Nanobody variants against a putative glyoxalase family protein

The surface that this nanobody covered on its target, a putative glyoxalase family protein, was built mainly from two helical stretches, with neighboring loops and a short piece of strand. Much of it consisted of glycine, alanine, proline and leucine, with charged side chains scattered among them.

The target sequence was: MIQGIDHIQLAMPRGEEPRARAFYGGLLGLREVPKPPELAKRGGLWFELADGRALHLGVEEPFLPAKKAHPGFRATELEALGARLHGADCVVTWDSSVPGVRRFHSADPFGNRLEFQEQTAGR

The starting nanobody, 117 residues long, was: QLQLVESGGGLVQAGGSLRLSCTASGSASLMGWFRQGPGKEREFVAVIYLKGGSTYYVDSVKGRFTISRDNAKNTLYLQMNSLKSEDTAVYYCAAFVSLYDPDLDYWGKGTRVTVSS

Predicted structure:
């Protein structure tokens, strides 16, 4: 039976690994993990989340970001994260439409939509 | 247009240390070091953010390399300790003025580091 999400895969343009590292590794603070050598030849990157789940970035050609599909990340210190993204001139759009949930949307350098949320109630 | 000038590369024995410098002519959202070894693609080494000074490193250099910045001099440093032969590469300084616009990415010409046994 399905037991949970093991990883999420986003797409990225060919040759943009330096920018992806600067954003996901640097700005977001995710730890990069090595890809198996055979998969590394395809480009792209693997990152680990604090809970041990993974975020994969796979090269896609031609690259177009999805308009609606996106990951939703659970985050601590959400306002500090938003300020960090804003200070790097990244998009930060706060959304209060879901009661009891503090969240904002951003985008990675390639236009992939990202959501970050912090539940403010004990639910 | 932002200009980046690296210095500090050279020949060093394994276990030794080097300090790389990169002087920037302007500001960027973040700066970092990348490297390209013989026959390999350019890989990430370390980044530092303009605001807050947060740093991130590739796992293979954690505990050995330290990135830092002198804001008054607009200079980025990479202190490399306990060097290994696998650290042999051309090291590039990079500045990302905007993460959303790759036309505002600037790269130095690189400085060569050779680690001998």
């Amino acid at each position: 039976m399905i037991q949970g999400i093991d990883h999420i895969q986003l797409a990225m343009p060919r040759g943009e690994e330096p920018r992806a590292r600067a954003f996901y590794g640097g700005l977001l603070g995710l730890r990069e993990v090595p890809k198996p050598p055979e998969l590394a030849k395809r480009g792209g990157l693997w990152f680990e989340l604090a809970d041990g789940r993974a975020l994969h970035l796979g090269v896609e050609e031609p690259f177009l970001p999805a308009k609606k599909a996106h990951p939703g990340f659970r985050a601590t210190e959400l306002e500090a994260l938003g300020a960090r993204l804003h200070g790097a001139d990244c998009v930060v759009t706060w959304d209060s439409s879901v009661p009891g949930v503090r969240r904002f949307h951003s985008a990675d350098p390639f236009g992939n939509r990202l959501e970050f949320q912090e539940q403010t109630a004990g639910r | 247009q932002l200009q980046l000038v690296e210095s500090g590369g050279g020949l060093v024995q394994a276990g030794g240390s080097l300090r790389l410098s990169c002087t920037a002519s302007g500001s960027a959202s973040l700066m970092g070091w990348f490297r390209q070894g013989p026959g390999k693609e350019r890989e990430f080494v370390a980044v530092i953010y303009l605001k807050g000074g947060s740093t991130y490193y590739v796992d293979s250099v954690k505990g050995r390399f330290t990135i830092s910045r002198d804001n008054a001099k607009n200079t980025l440093y990479l202190q490399m300790n306990s060097l290994k032969s696998e650290d042999t590469a051309v090291y590039y300084c990079a500045a990302f003025v905007s993460l959303y616009d790759p036309d505002l990415d600037y790269w130095g010409k690189g400085t060569r580091v050779t680690v001998s046994s």

All structures and outcomes here are computed predictions, not measurements, and real binding may differ. Residues are numbered sequentially along each chain, without an antibody numbering scheme. Each mutant was made from, and compared with, the best design up to that point, called the parent.

The bottom line on K51H was poorer predicted binding. The binder's Lys51 had rested against target Gly87, whereas the histidine mutant could not be placed reliably. Histidine is shorter and mostly uncharged, so reach or charge may have mattered.

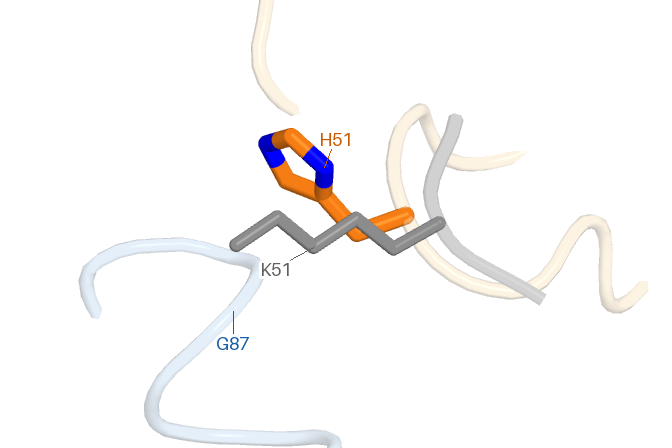
K51H beside target Gly87, with the old side chain in gray, the new one in orange and the target in blue. In every panel, a dashed line is a polar contact in that particular model; the text goes by what most predictions agree on, which may be fewer bonds.

Against the target, the S29G form was predicted to perform on a par with the parent and was not kept. Binder Ser29 had only grazed target Ala88 and Asp89, and glycine made no lasting contact, so there was apparently little to lose.

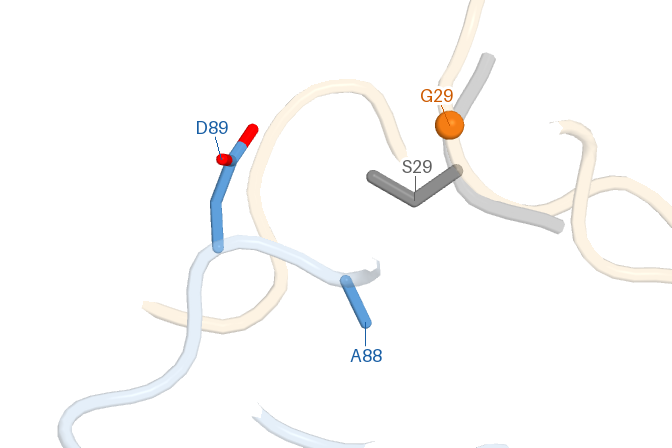
S29G with target Ala88 and Asp89.

Owing to S98E, the modelled complex weakened. Binder Ser98 had brushed target Arg19. Glutamate might seem a natural partner for an arginine, but the mutant had no dependable pose, leaving the cause unclear.

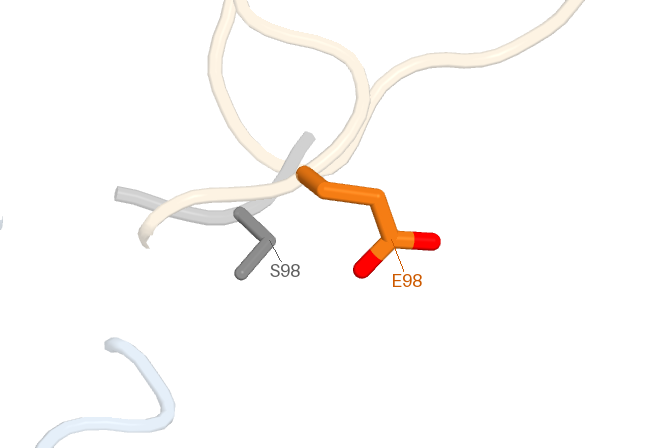
S98E, with no target residue close enough to be drawn.

S29H made the nanobody a worse binder in the prediction. Serine's light touch on target Ala88 and Asp89 gave way to an uncertain placement. Since glycine had been tolerated, the ring may have been too bulky.

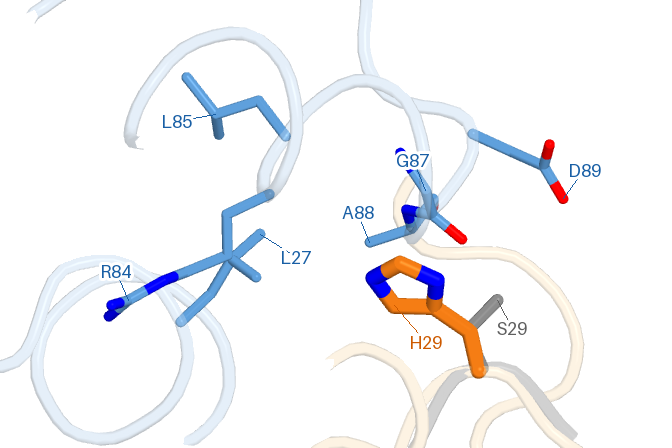
S29H laid onto the parent's pose, with target residues including Gly87, Ala88 and Asp89.

As a result of L99T, predicted affinity decreased. Binder Leu99 had made a backbone hydrogen bond to target Arg19, and the mutant found no convincing pose. Threonine has the same backbone atoms, but it branches close to them and may have altered the loop's shape.

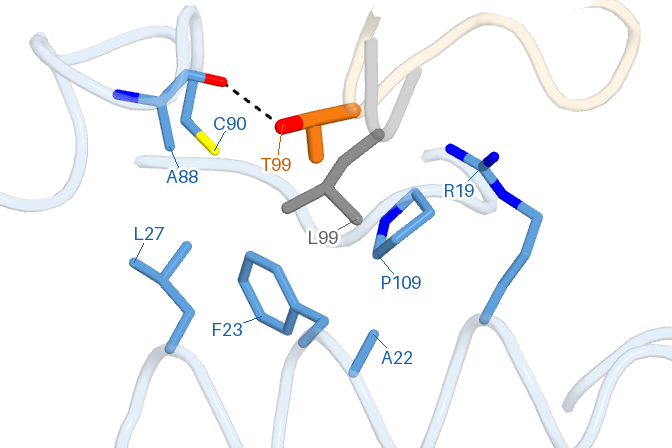
L99T among target residues including Arg19, Phe23 and Pro109.

For Y100I, the verdict was poorer predicted binding. Binder Tyr100 had lain against target Cys90, Val91, Ala107, Asp108 and Pro109, hydrogen bonding to the backbone of Val91 and Ala107. Isoleucine offers neither a broad ring nor a hydroxyl, which may be why this mutant could not be positioned with confidence.

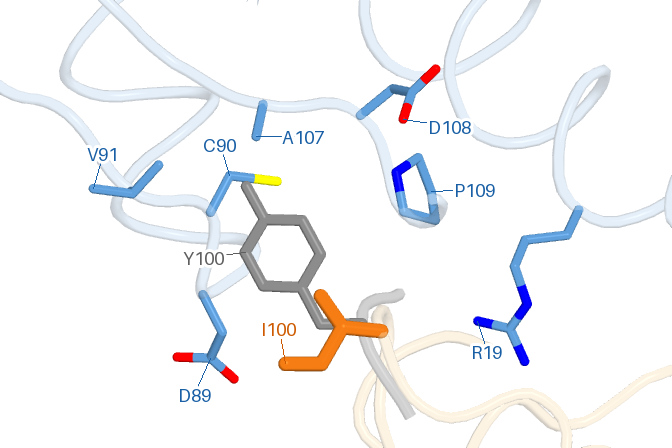
Y100I with target residues including Cys90, Val91, Ala107 and Pro109.

The Y49F form performed better than the parent in the model and became the new parent. Binder Tyr49 had touched target Leu27 and hydrogen bonded to the backbone of Gly26 and Leu27. Phenylalanine gave up those bonds and nestled against Leu27 and Ala88. A buried hydroxyl must repay the cost of leaving water, and a plain ring probably suited this nonpolar patch better.

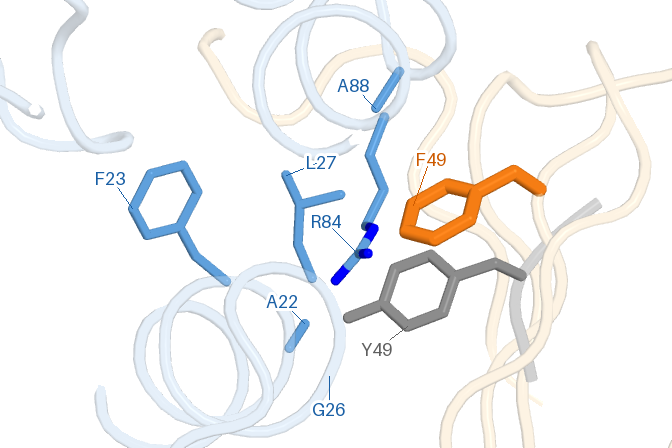
Y49F with target residues including Gly26, Leu27 and Ala88.

With Y100T, the complex was predicted to weaken. Tyrosine's packing around target Cys90 and Pro109, and its bonds to the Val91 and Ala107 backbone, gave way to an unresolved pose. Threonine has a hydroxyl too, but presumably on too short a side chain to stand in.

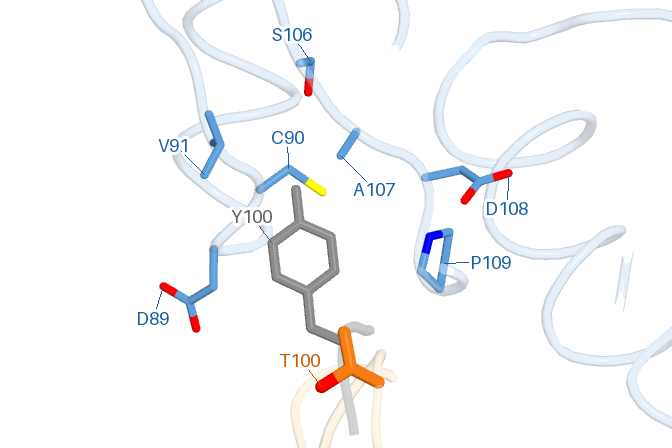
Y100T with target residues including Val91, Ala107, Asp108 and Pro109.

D105Y was expected to make the nanobody bind worse. Binder Asp105 had formed a salt bridge with target Arg19, despite the like charge of target Glu16 nearby, while tyrosine merely leaned on the arginine. Binder Ser98 also lost its backbone hydrogen bond to Arg19. A new contact between binder Phe34 and target Arg21 apparently did not compensate.

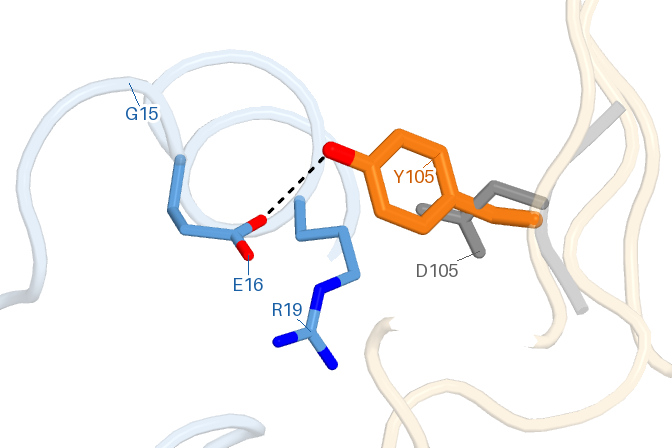
D105Y with target Gly15, Glu16 and Arg19.

After V97L, computed affinity held, and the parent stayed the same. Neither valine nor leucine kept up any contact with the target, which fitted the neutral result.

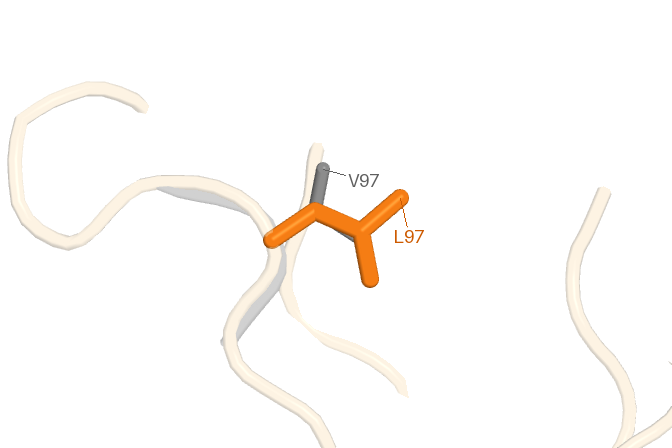
V97L, with no target residue near enough to show.

The upshot of G52V was greatly improved predicted binding, and it was carried forward with Y49F. Binder Gly52 had made no persistent contact, but valine reached target Gly87, where the lack of a side chain lets a partner come close. Elsewhere, binder Leu30 and Val47 gained contact with target Ala22, and binder Phe44 with target Pro18, suggesting that the whole nanobody sat more snugly.

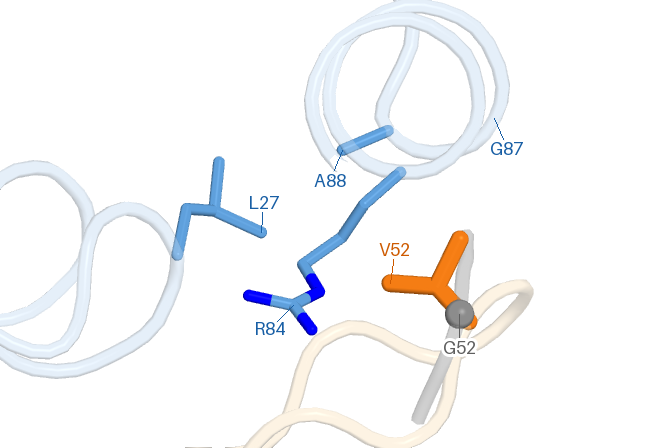
G52V, with the old binder laid onto the new pose, near target Leu27, Arg84, Gly87 and Ala88.

Against the target, the L30N form was predicted to do far worse than the parent. Binder Leu30 had covered target Ala22, whereas asparagine only skimmed Ala88. The hydrogen bond from binder Ser29 to target Asp89 disappeared, as did the contacts of binder Phe44 with target Pro18 and binder Tyr56 with target Arg21. A polar amide was probably a poor match for this greasy spot.

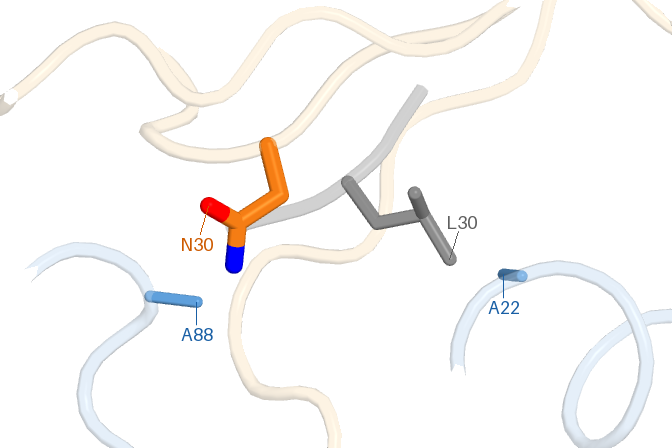
L30N with target Ala22 and Ala88.

Owing to S54V, the modelled complex strengthened, and this mutation joined Y49F/G52V in the parent. Binder Ser54 had scarcely reached target Gly26, Leu27 and Arg84, while valine pressed against them. Its methyl groups likely filled space that serine had left open.

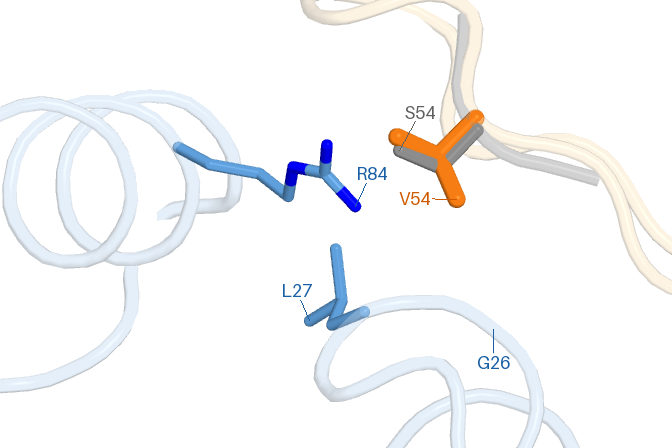
S54V with target Gly26, Leu27 and Arg84.

V54D made the nanobody bind far worse in the model. Aspartate stayed against target Arg84 and formed a salt bridge with it, but abandoned Gly26 and Leu27. Binder Phe49 gained target Gly26 and lost Ala88, binder Lys51 gained target Gly87, and binder Phe44 and Val47 came away from target Pro18 and Ala22, respectively. Nonpolar packing seemed to be worth much more here than a charge pair.

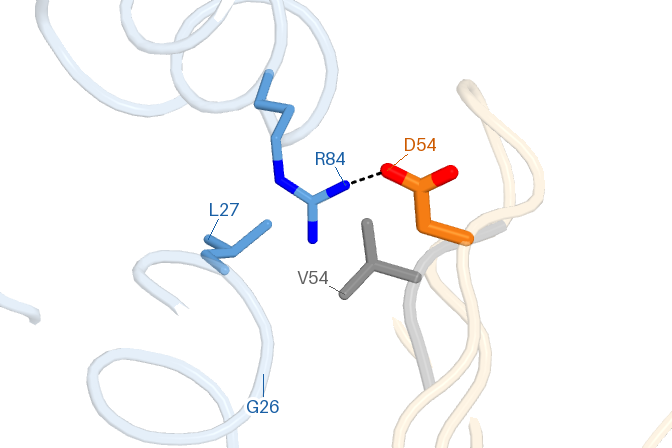
V54D with target Gly26, Leu27 and Arg84.

Following V52I, predicted affinity was about the same, so valine stayed. Isoleucine kept the contact with target Gly87 and extended to Arg84 and Ala88. The wider footprint brought no clear benefit, perhaps because valine already filled the space that mattered.

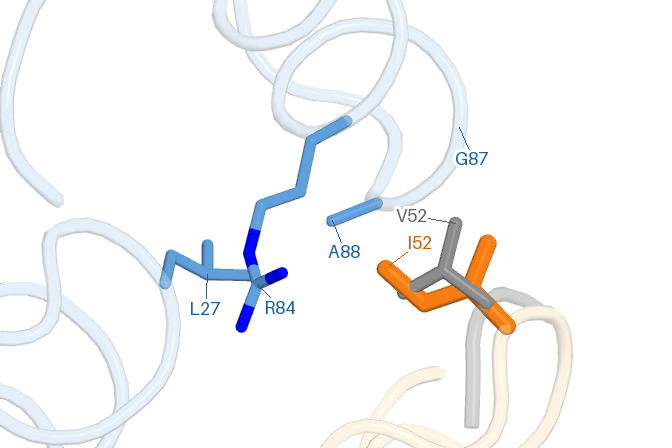
V52I with target Leu27, Arg84, Gly87 and Ala88.

The bottom line on S29Y was much poorer predicted binding. In this parent, Ser29 hydrogen bonded to target Asp89, whereas tyrosine lay on target Ala88 and bonded to its backbone. Meanwhile binder Phe44, Phe49 and Tyr100 lost their respective contacts with target Pro18, Ala88 and Cys90. As with histidine, a ring here may have disturbed how the binder sat.

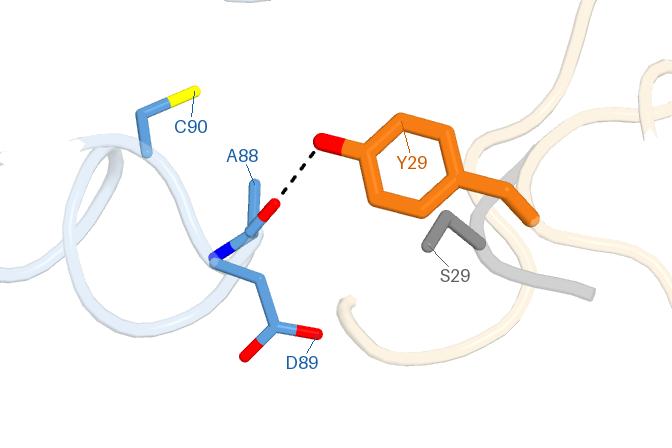
S29Y with target Ala88, Asp89 and Cys90.

The D105G form fared worse than the parent in the prediction. Glycine removed the like charge near target Glu16, but also the salt bridge to target Arg19. Binder Ser98 lost its backbone bond to that arginine, and binder Phe44 left target Pro18. New packing by binder Phe96 and Leu99 on Arg19, and by binder Tyr100 on target Val91, did not appear to replace the charge pair.

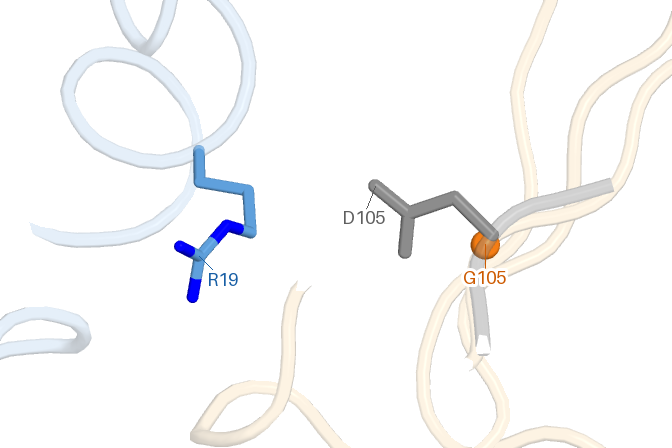
D105G with target Arg19.

With K51R, the complex was predicted to stay about as strong as before, and lysine was retained. Binder Lys51 by now formed a salt bridge with target Asp89. Arginine preserved it, adding contact with target Gly87 and a hydrogen bond to its backbone. Taken with the histidine result, this suggested that either long, positive side chain would serve.

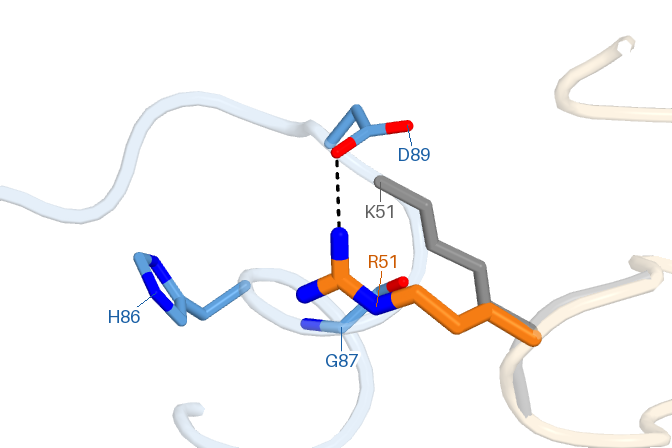
K51R with target His86, Gly87 and Asp89.

As a result of F49M, computed affinity decreased. Binder Phe49 had spanned target Ala22, Leu27 and Ala88, but methionine missed Ala88. Binder Ser29, Phe44 and Val54 lost their respective interactions with target Asp89, Pro18 and Arg84, although binder Leu30 and Phe96 gained target Arg19 and binder Tyr56 bonded to the backbone of target Glu32. A rigid ring probably bridged the helices better than a flexible chain.

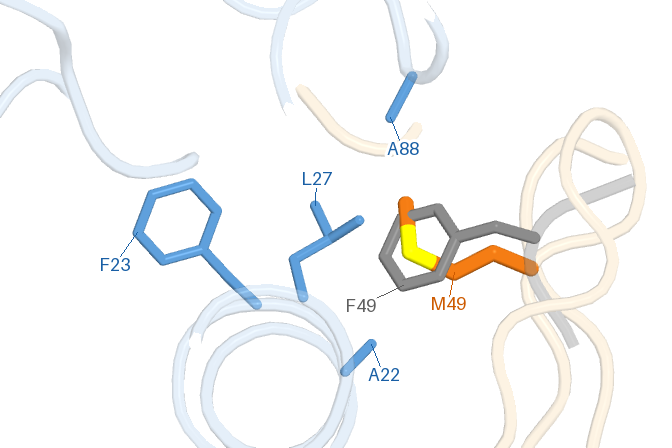
F49M with target Ala22, Phe23, Leu27 and Ala88.

The best design overall was Y49F/G52V/S54V, which was predicted to bind far better than the start and had a confidently modelled interface. Its sequence was: QLQLVESGGGLVQAGGSLRLSCTASGSASLMGWFRQGPGKEREFVAVIFLKVGVTYYVDSVKGRFTISRDNAKNTLYLQMNSLKSEDTAVYYCAAFVSLYDPDLDYWGKGTRVTVSS

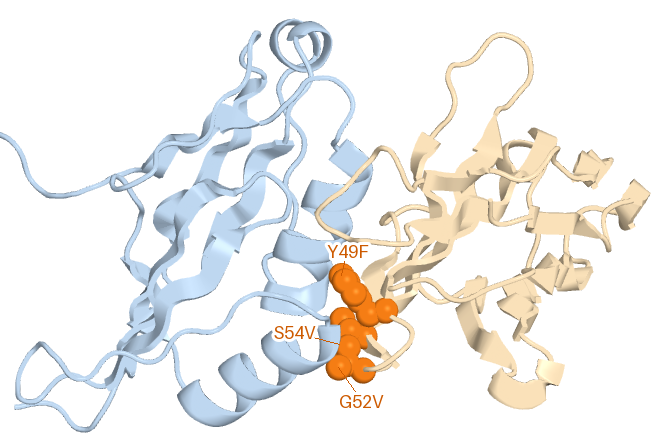
The whole final complex, with the target in pale blue, the binder in pale orange and the Y49F/G52V/S54V side chains as orange spheres.

The predictions favored a binder that covered the target's helices with nonpolar side chains. That meant leucine at binder position 30 over target Ala22, phenylalanine at 49 across target Ala22, Leu27 and Ala88, valine or isoleucine at 52 against target Gly87, and valine at 54 on target Gly26, Leu27 and Arg84. Around this core, they favored tyrosine at binder position 100 for its packing and its bonds to the target backbone, aspartate at 105 for target Arg19, and lysine or arginine at 51 for target Asp89. Binder Ser98 and Leu99, with their backbone bonds to Arg19, were preferred over the replacements tried.

On the binder, the predictions argued against rings at position 29, polar side chains at 30 or 54, smaller substitutes for Tyr100 and loss of the negative charge at 105. A new hydrogen bond or salt bridge was a poor trade in these models when it came at the expense of packing across the helices.